Designing an antibody against a repressor from Enterobacterales

Our target is a small repressor protein from Enterobacterales, possibly one domain of it. The site spans helices and neighbouring loops, with hydrophobic side chains alongside positively charged ones.

Here is the target sequence: MYKEDAIKFFGSKSKLAAAANVSRPSVTRWGKIIPKLRAMELAALTNGALQYEAGLYAAQDNGGTEEELNHENQSSD

We start from this antibody Fv: VH: EVQLLESGGGLVQPGGSLRLSCAASGFTFDDYDMNWVRQAPGKGLEWVSSIRSDEGPTYYADSLKGRFTISRDNSKNTLYLQMNSLRAEDTAVYYCARDDGLGLDIWGQGTLVTVSS VL: QSVLTQPPSASGTPGQRVTISCTGTSSDVTIINFVSWYQQLPGTAPKLLIYGVNNRPSGVPNRFSGSKSGTSASLAISGLRSEDFADYYCGTLLFVTQVMVFGGGTRLEIK

Every structure and binding effect here is a computed prediction, not a measurement, and may be mistaken. Numbering runs sequentially along each chain, without an antibody numbering scheme.

At the outset, heavy-chain Asp33 and Asp99 form salt bridges with target Lys15, heavy-chain Asp31 pairs with target Arg24, and heavy-chain Leu102 rests on target Ala18 and Ala19. The light chain covers the target's Phe9, Phe10 and the stretch from Leu45 to Asn47, and also reaches its Lys15. Each candidate is built from the best design so far, which we will call the template.

1. Changing heavy-chain arginine 52 to glutamine, heavy-chain leucine 102 to tryptophan and light-chain leucine 93 to isoleucine seems to do little to predicted binding. Gln52 keeps the hydrogen bond to the backbone of target Gly11, adds contact with target Ser12 and removes a positive charge near target Lys15. Trp102 holds target Ala18 but loses Ala19, while Ile93 still lies against target Lys15. Gains and losses may cancel, and we keep the template.

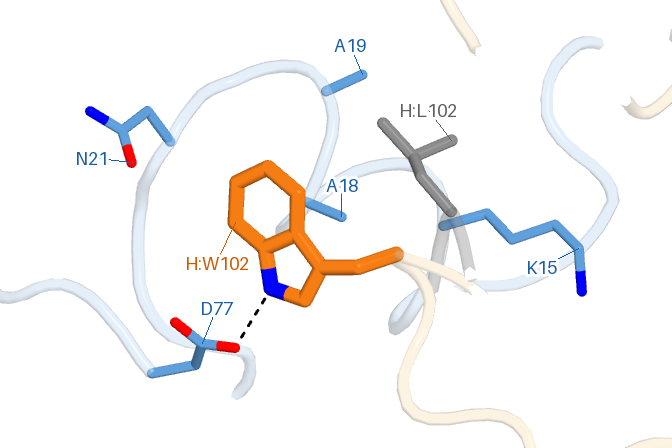
Heavy-chain leucine 102 to tryptophan, with the old side chain gray, the new one orange, and target residues including Lys15, Ala18 and Ala19 blue. These views use one predicted model apiece and draw its polar contacts as dashes; the discussion ignores those that don't recur across predictions.

2. We try light-chain asparagine 55 to arginine, and binding rises, according to the model. The asparagine, in CDR-L2, has no steady partner, whereas the longer arginine reaches target Asn21. Elsewhere, light-chain Phe34 gains contact with target Ala19, and light-chain Gln98 hydrogen-bonds to the backbone of target Phe10. The extra reach plausibly extends the interface, and this candidate becomes the template.

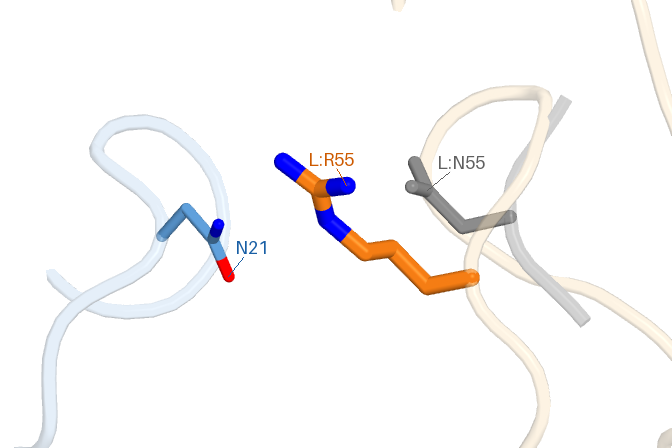
Light-chain asparagine 55 to arginine, beside target Asn21.

3. Here we model heavy-chain aspartate 100 to lysine, and it appears to enhance binding. In the template, this CDR-H3 aspartate forms a salt bridge with target Arg24; the lysine only grazes target Ser14. However, heavy-chain Asp31 regains its own bridge to Arg24, which had lapsed. That exchange of partners may offset the loss, though it does not clearly explain a gain. Lys100 goes forward.

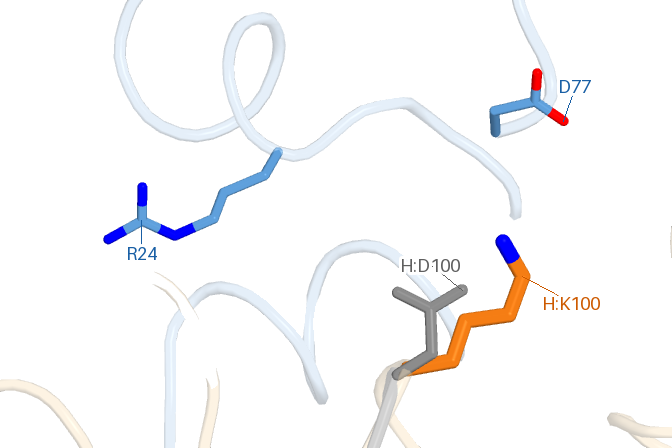
Heavy-chain aspartate 100 to lysine, with target Arg24 and Asp77.

4. Next to the template, the candidate with light-chain leucine 93 to arginine is predicted to bind worse. The leucine, in CDR-L3, lies against target Lys15. The arginine instead forms a salt bridge with target Glu41, and the antibody docks differently. A positive charge is probably unwelcome beside that lysine, and the new bridge apparently does not compensate. We keep Leu93.

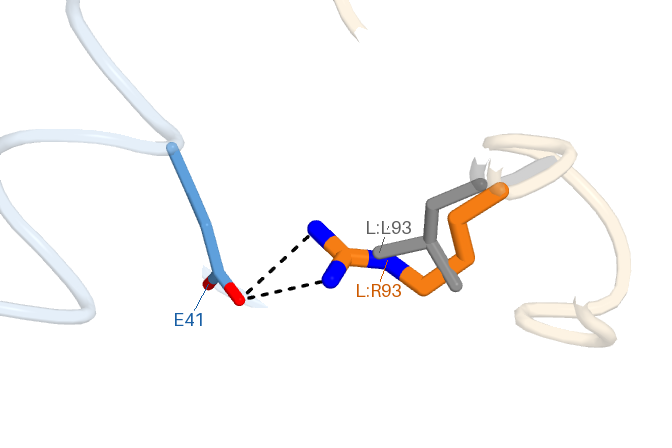
Light-chain leucine 93 to arginine, with target Glu41 and the old binder laid onto the new pose.

5. An antibody with heavy-chain aspartate 99 to glutamate and light-chain threonine 30 to valine is a stronger predicted binder than the template. Glu99 preserves the salt bridge to target Lys15, perhaps at a more comfortable reach. Val30, in CDR-L1, stays against target Thr46 but leaves Asn47. Heavy-chain Asp31 loses its bridge to target Arg24, and light-chain Arg55 loses a hydrogen bond to the backbone of target Ala18. The contacts alone do not explain the improvement, and both mutations go forward together.

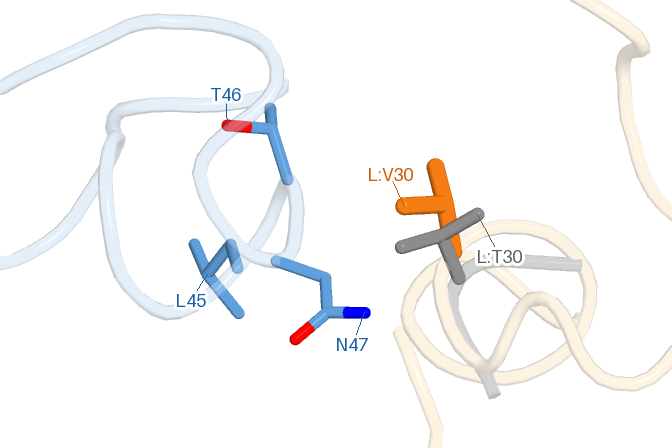
Light-chain threonine 30 to valine, with target Leu45, Thr46 and Asn47.

6. Changing heavy-chain glutamate 99 to glutamine and heavy-chain glycine 101 to aspartate seems to hurt badly in the model. The neutral glutamine cannot form a salt bridge and scarcely meets target Lys15. Asp101, like the glycine before it, only brushes target Ala18, and the antibody shifts on the site. The lost charge pair is a likely cause, although the aspartate may contribute. Neither mutation is kept.

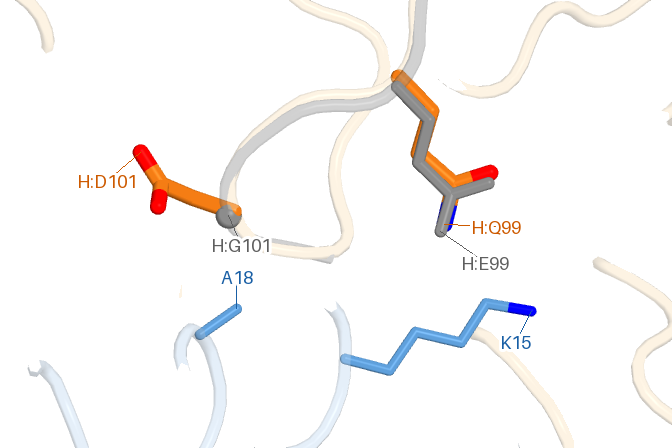
Heavy-chain glutamate 99 to glutamine and glycine 101 to aspartate, with target Lys15 and Ala18.

7. We try heavy-chain glutamate 99 to valine, and computed binding drops sharply. The short, nonpolar valine gives up the bridge to target Lys15 and finds no lasting contact, and again the antibody moves. Because this mutation stands alone, we have firmer grounds to infer that the position needs a negative charge. Glu99 stays.

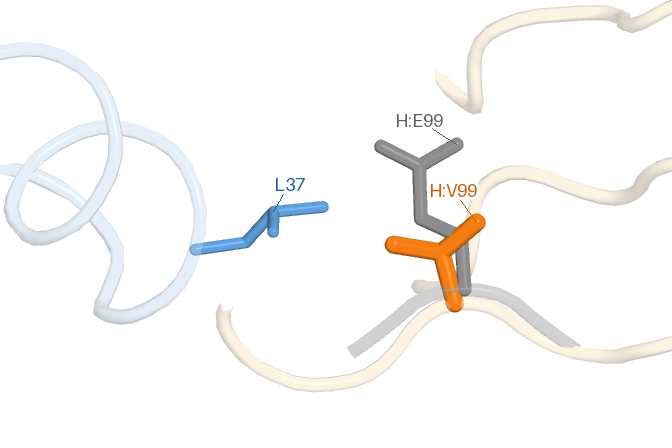
Heavy-chain glutamate 99 to valine, with target Leu37 and the old binder laid onto the new pose.

8. Now we model heavy-chain arginine 52 to tyrosine, light-chain proline 57 to alanine and light-chain valine 99 to threonine, and the combination appears to enhance binding. In CDR-H2, the arginine hydrogen-bonds to the backbone of target Gly11 and touches Ser12; the tyrosine lies against target Gly11 and Lys15. An uncharged ring may be a better neighbour for that lysine. Neither light-chain position has a steady target contact before or after, but light-chain Gln98 gains a hydrogen bond to the backbone of target Phe9. We cannot divide the credit, and all three mutations enter the template.

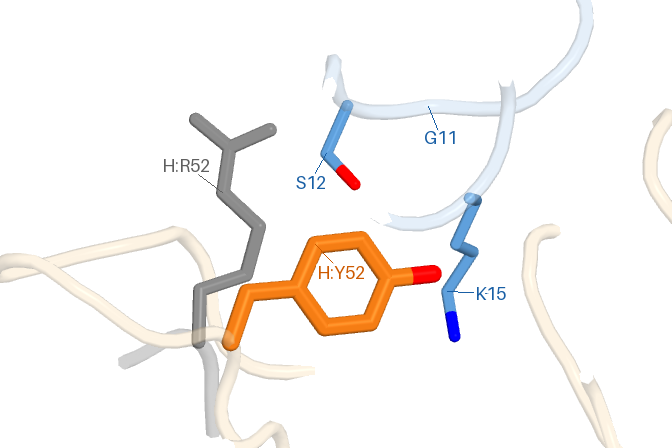
Heavy-chain arginine 52 to tyrosine, with target Gly11, Ser12 and Lys15.

9. Compared with the template, the candidate with light-chain phenylalanine 34 to tyrosine and light-chain arginine 55 to isoleucine is expected to bind less well. Tyr34, in CDR-L1, touches the same target residues as before: Phe10, Ala19 and Leu45. Ile55 loses both the packing and the hydrogen bond that arginine makes with target Asn21. That loss could explain the result, as could a hydroxyl placed in a hydrophobic patch. The template stands.

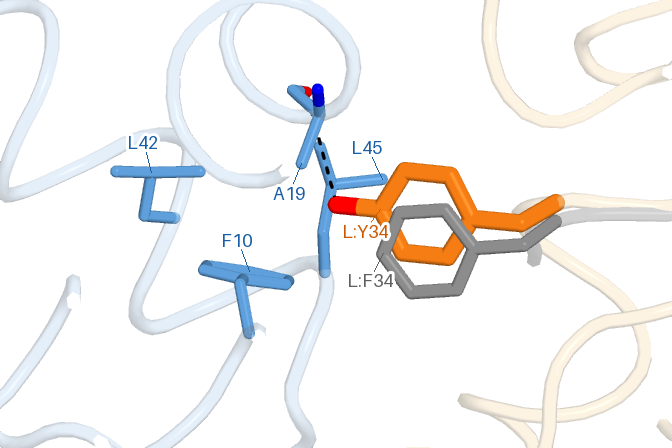
Light-chain phenylalanine 34 to tyrosine, with target Phe10, Ala19, Leu42 and Leu45.

10. With heavy-chain glycine 101 to methionine and heavy-chain leucine 102 to tryptophan, we get a far weaker predicted binder. Met101 settles against target Ala18, which glycine hardly reaches, and Trp102 adds target Phe10 to the leucine's contacts with Lys15, Ala18 and Ala19. So more contact need not mean a better fit. Tryptophan was tolerated in the first candidate, in different company, so the trouble may be losing glycine or crowding two large residues into CDR-H3. We keep neither.

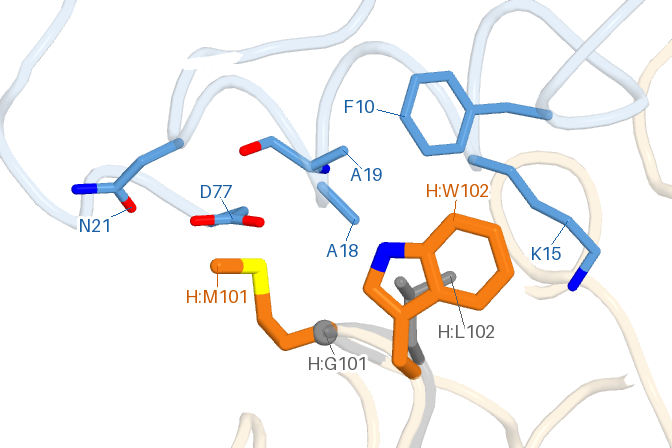
Heavy-chain glycine 101 to methionine and leucine 102 to tryptophan, with target Phe10, Lys15, Ala18 and Ala19 and the old binder laid onto the new pose.

11. The mutation of light-chain glutamine 98 to aspartate seems to hurt predicted binding. This CDR-L3 glutamine hydrogen-bonds to the backbone of target Phe9 and Phe10, while aspartate merely skims target Phe10 and Gly11. Aspartate is shorter and cannot donate a hydrogen bond to a backbone carbonyl, which probably accounts for the loss. Gln98 remains.

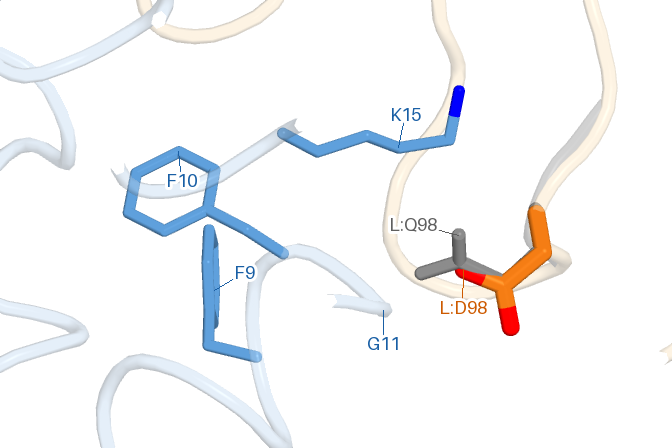
Light-chain glutamine 98 to aspartate, with target Phe9, Phe10, Gly11 and Lys15.

12. We try light-chain phenylalanine 95 to threonine, and binding falls steeply, according to the model. From CDR-L3, both side chains touch target Phe9 and Phe10, but a small, polar threonine presumably covers those rings much less well than another ring does. Light-chain Val29 also loses contact with target Asn47. We retain Phe95.

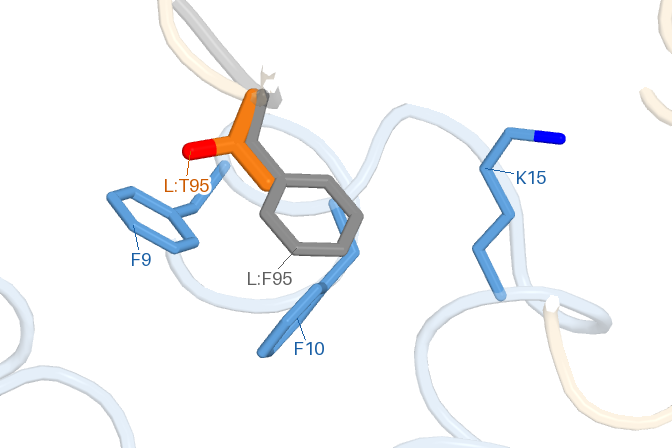
Light-chain phenylalanine 95 to threonine, with target Phe9, Phe10 and Lys15.

13. Here we model light-chain valine 30 to threonine with light-chain isoleucine 31 to valine, and binding appears essentially unaffected. Thr30 keeps target Thr46 and recovers Asn47, position 31 has no steady contact either way, and light-chain Phe34 loses target Ala19. Position 30 seems to accept either small, branched residue, hinting that the glutamate mattered more in candidate 5. The template is unchanged.

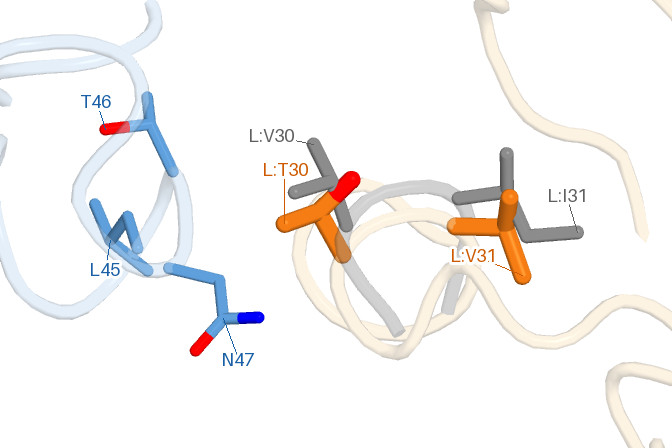
Light-chain valine 30 to threonine and isoleucine 31 to valine, with target Leu45, Thr46 and Asn47.

14. Beside the template, the candidate with light-chain phenylalanine 34 to tryptophan and light-chain phenylalanine 95 to methionine is predicted to bind far worse. Trp34 keeps target Phe10, Ala19 and Leu45, even adding a hydrogen bond to the Ala19 backbone. Met95 still meets target Phe9 and Phe10. These contacts do not explain the drop; excess bulk at 34 or the missing ring at 95 might. Both phenylalanines stay.

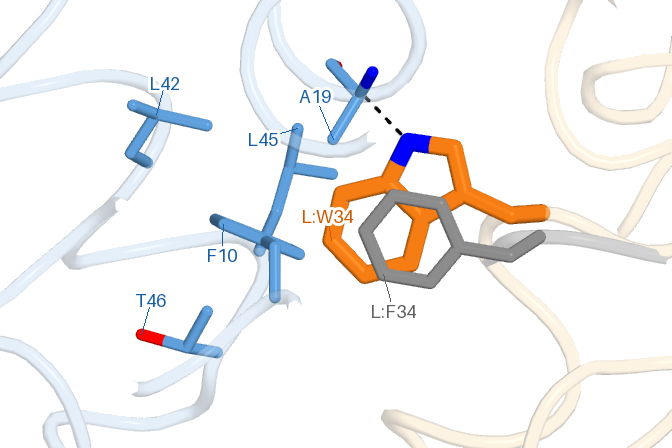
Light-chain phenylalanine 34 to tryptophan, with target Phe10, Ala19 and Leu45 and the old binder laid onto the new pose.

15. An antibody with heavy-chain serine 53 to threonine and light-chain phenylalanine 95 to alanine is a much weaker binder in the model. Thr53 gives up only glancing contacts with target Ser14 and Arg24. Ala95 keeps target Phe9 but no longer reaches Phe10, and light-chain Val29 again loses target Asn47. Given candidate 12, the missing ring is the likelier cause. Neither mutation goes forward.

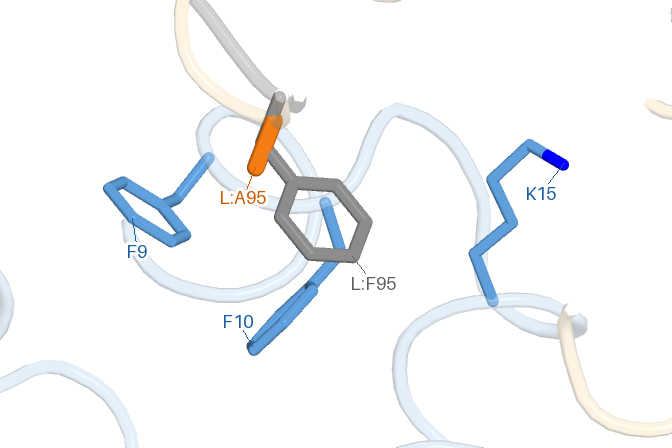
Light-chain phenylalanine 95 to alanine, with target Phe9, Phe10 and Lys15.

16. Changing heavy-chain glycine 103 to alanine seems to make little difference to predicted binding. Neither residue engages the target steadily from this CDR-H3 position, but the light chain rearranges its contacts. Its Ile31 gains target Phe9 and Thr46, and its Asn33 hydrogen-bonds to target Asn47, while its Val29, Val30 and Phe34 lose target Asn47, Thr46 and Ala19, respectively. These exchanges may balance out, and we keep glycine.

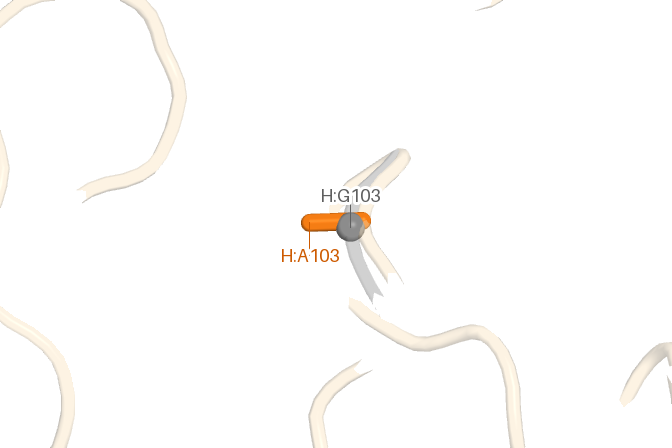
Heavy-chain glycine 103 to alanine, with the old binder laid onto the new pose and no target residue close enough to draw.

17. We try heavy-chain proline 57 to lysine, and modelled binding holds steady. The proline, in CDR-H2, has no lasting target contact, and the lysine just brushes target Gly11. This position is probably too peripheral for the swap to matter, so the template stays.

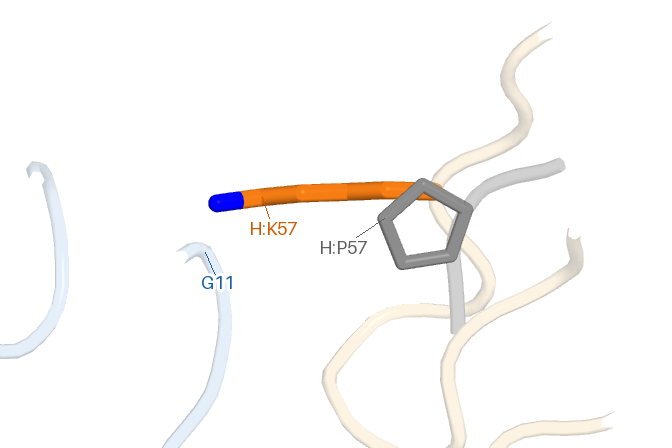
Heavy-chain proline 57 to lysine, with target Gly11.

Our best design is therefore candidate 8. It carries heavy-chain Tyr52, Glu99 and Lys100, with light-chain Val30, Arg55, Ala57 and Thr99. It is predicted to bind far better than the starting antibody, although confidence in its modelled interface is only moderate.

Here is its sequence: VH: EVQLLESGGGLVQPGGSLRLSCAASGFTFDDYDMNWVRQAPGKGLEWVSSIYSDEGPTYYADSLKGRFTISRDNSKNTLYLQMNSLRAEDTAVYYCAREKGLGLDIWGQGTLVTVSS VL: QSVLTQPPSASGTPGQRVTISCTGTSSDVVIINFVSWYQQLPGTAPKLLIYGVNRRASGVPNRFSGSKSGTSASLAISGLRSEDFADYYCGTLLFVTQTMVFGGGTRLEIK

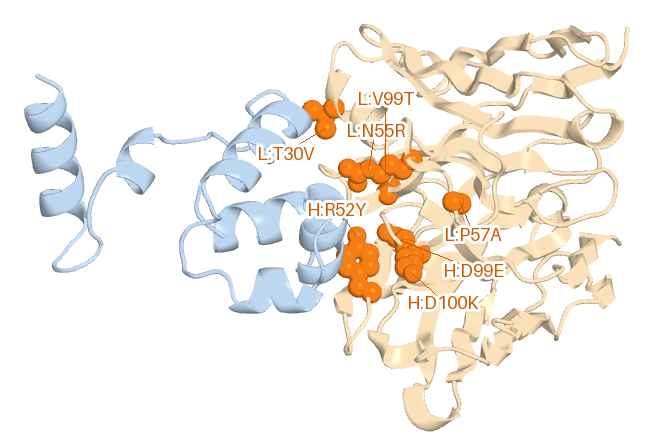
The whole final complex, with the target pale blue, the binder pale orange and side chains that differ from the start as orange spheres.

So what does this target want from a binder? Around target Lys15, the predictions favor negative charge with uncharged packing alongside it. Heavy-chain Asp33 and Glu99 supply the salt bridges, while heavy-chain Tyr52 and Leu102 and light-chain Leu93 lie against the lysine. On the target's hydrophobic patch they favor phenylalanines, with light-chain Phe95 on target Phe9 and Phe10, and light-chain Phe34 on target Phe10, Ala19 and Leu45. The evidence is firmer for Phe95, since Phe34 is never mutated alone.

They also favor long hydrogen-bond donors: light-chain Gln98 for the backbone of target Phe9 and Phe10, and light-chain Arg55 for target Asn21. Light-chain Asn33 bonds to the backbone of target Leu45, and heavy-chain Asp54 pairs with target Arg24, though neither is tested by mutation. Against target Thr46, valine or threonine seems to serve at light-chain 30.

The predictions argue against removing the acid at heavy-chain 99, placing a positive charge at light-chain 93, giving up the ring at light-chain 95, putting a short acid at light-chain 98, or enlarging heavy-chain 101 and 102 together.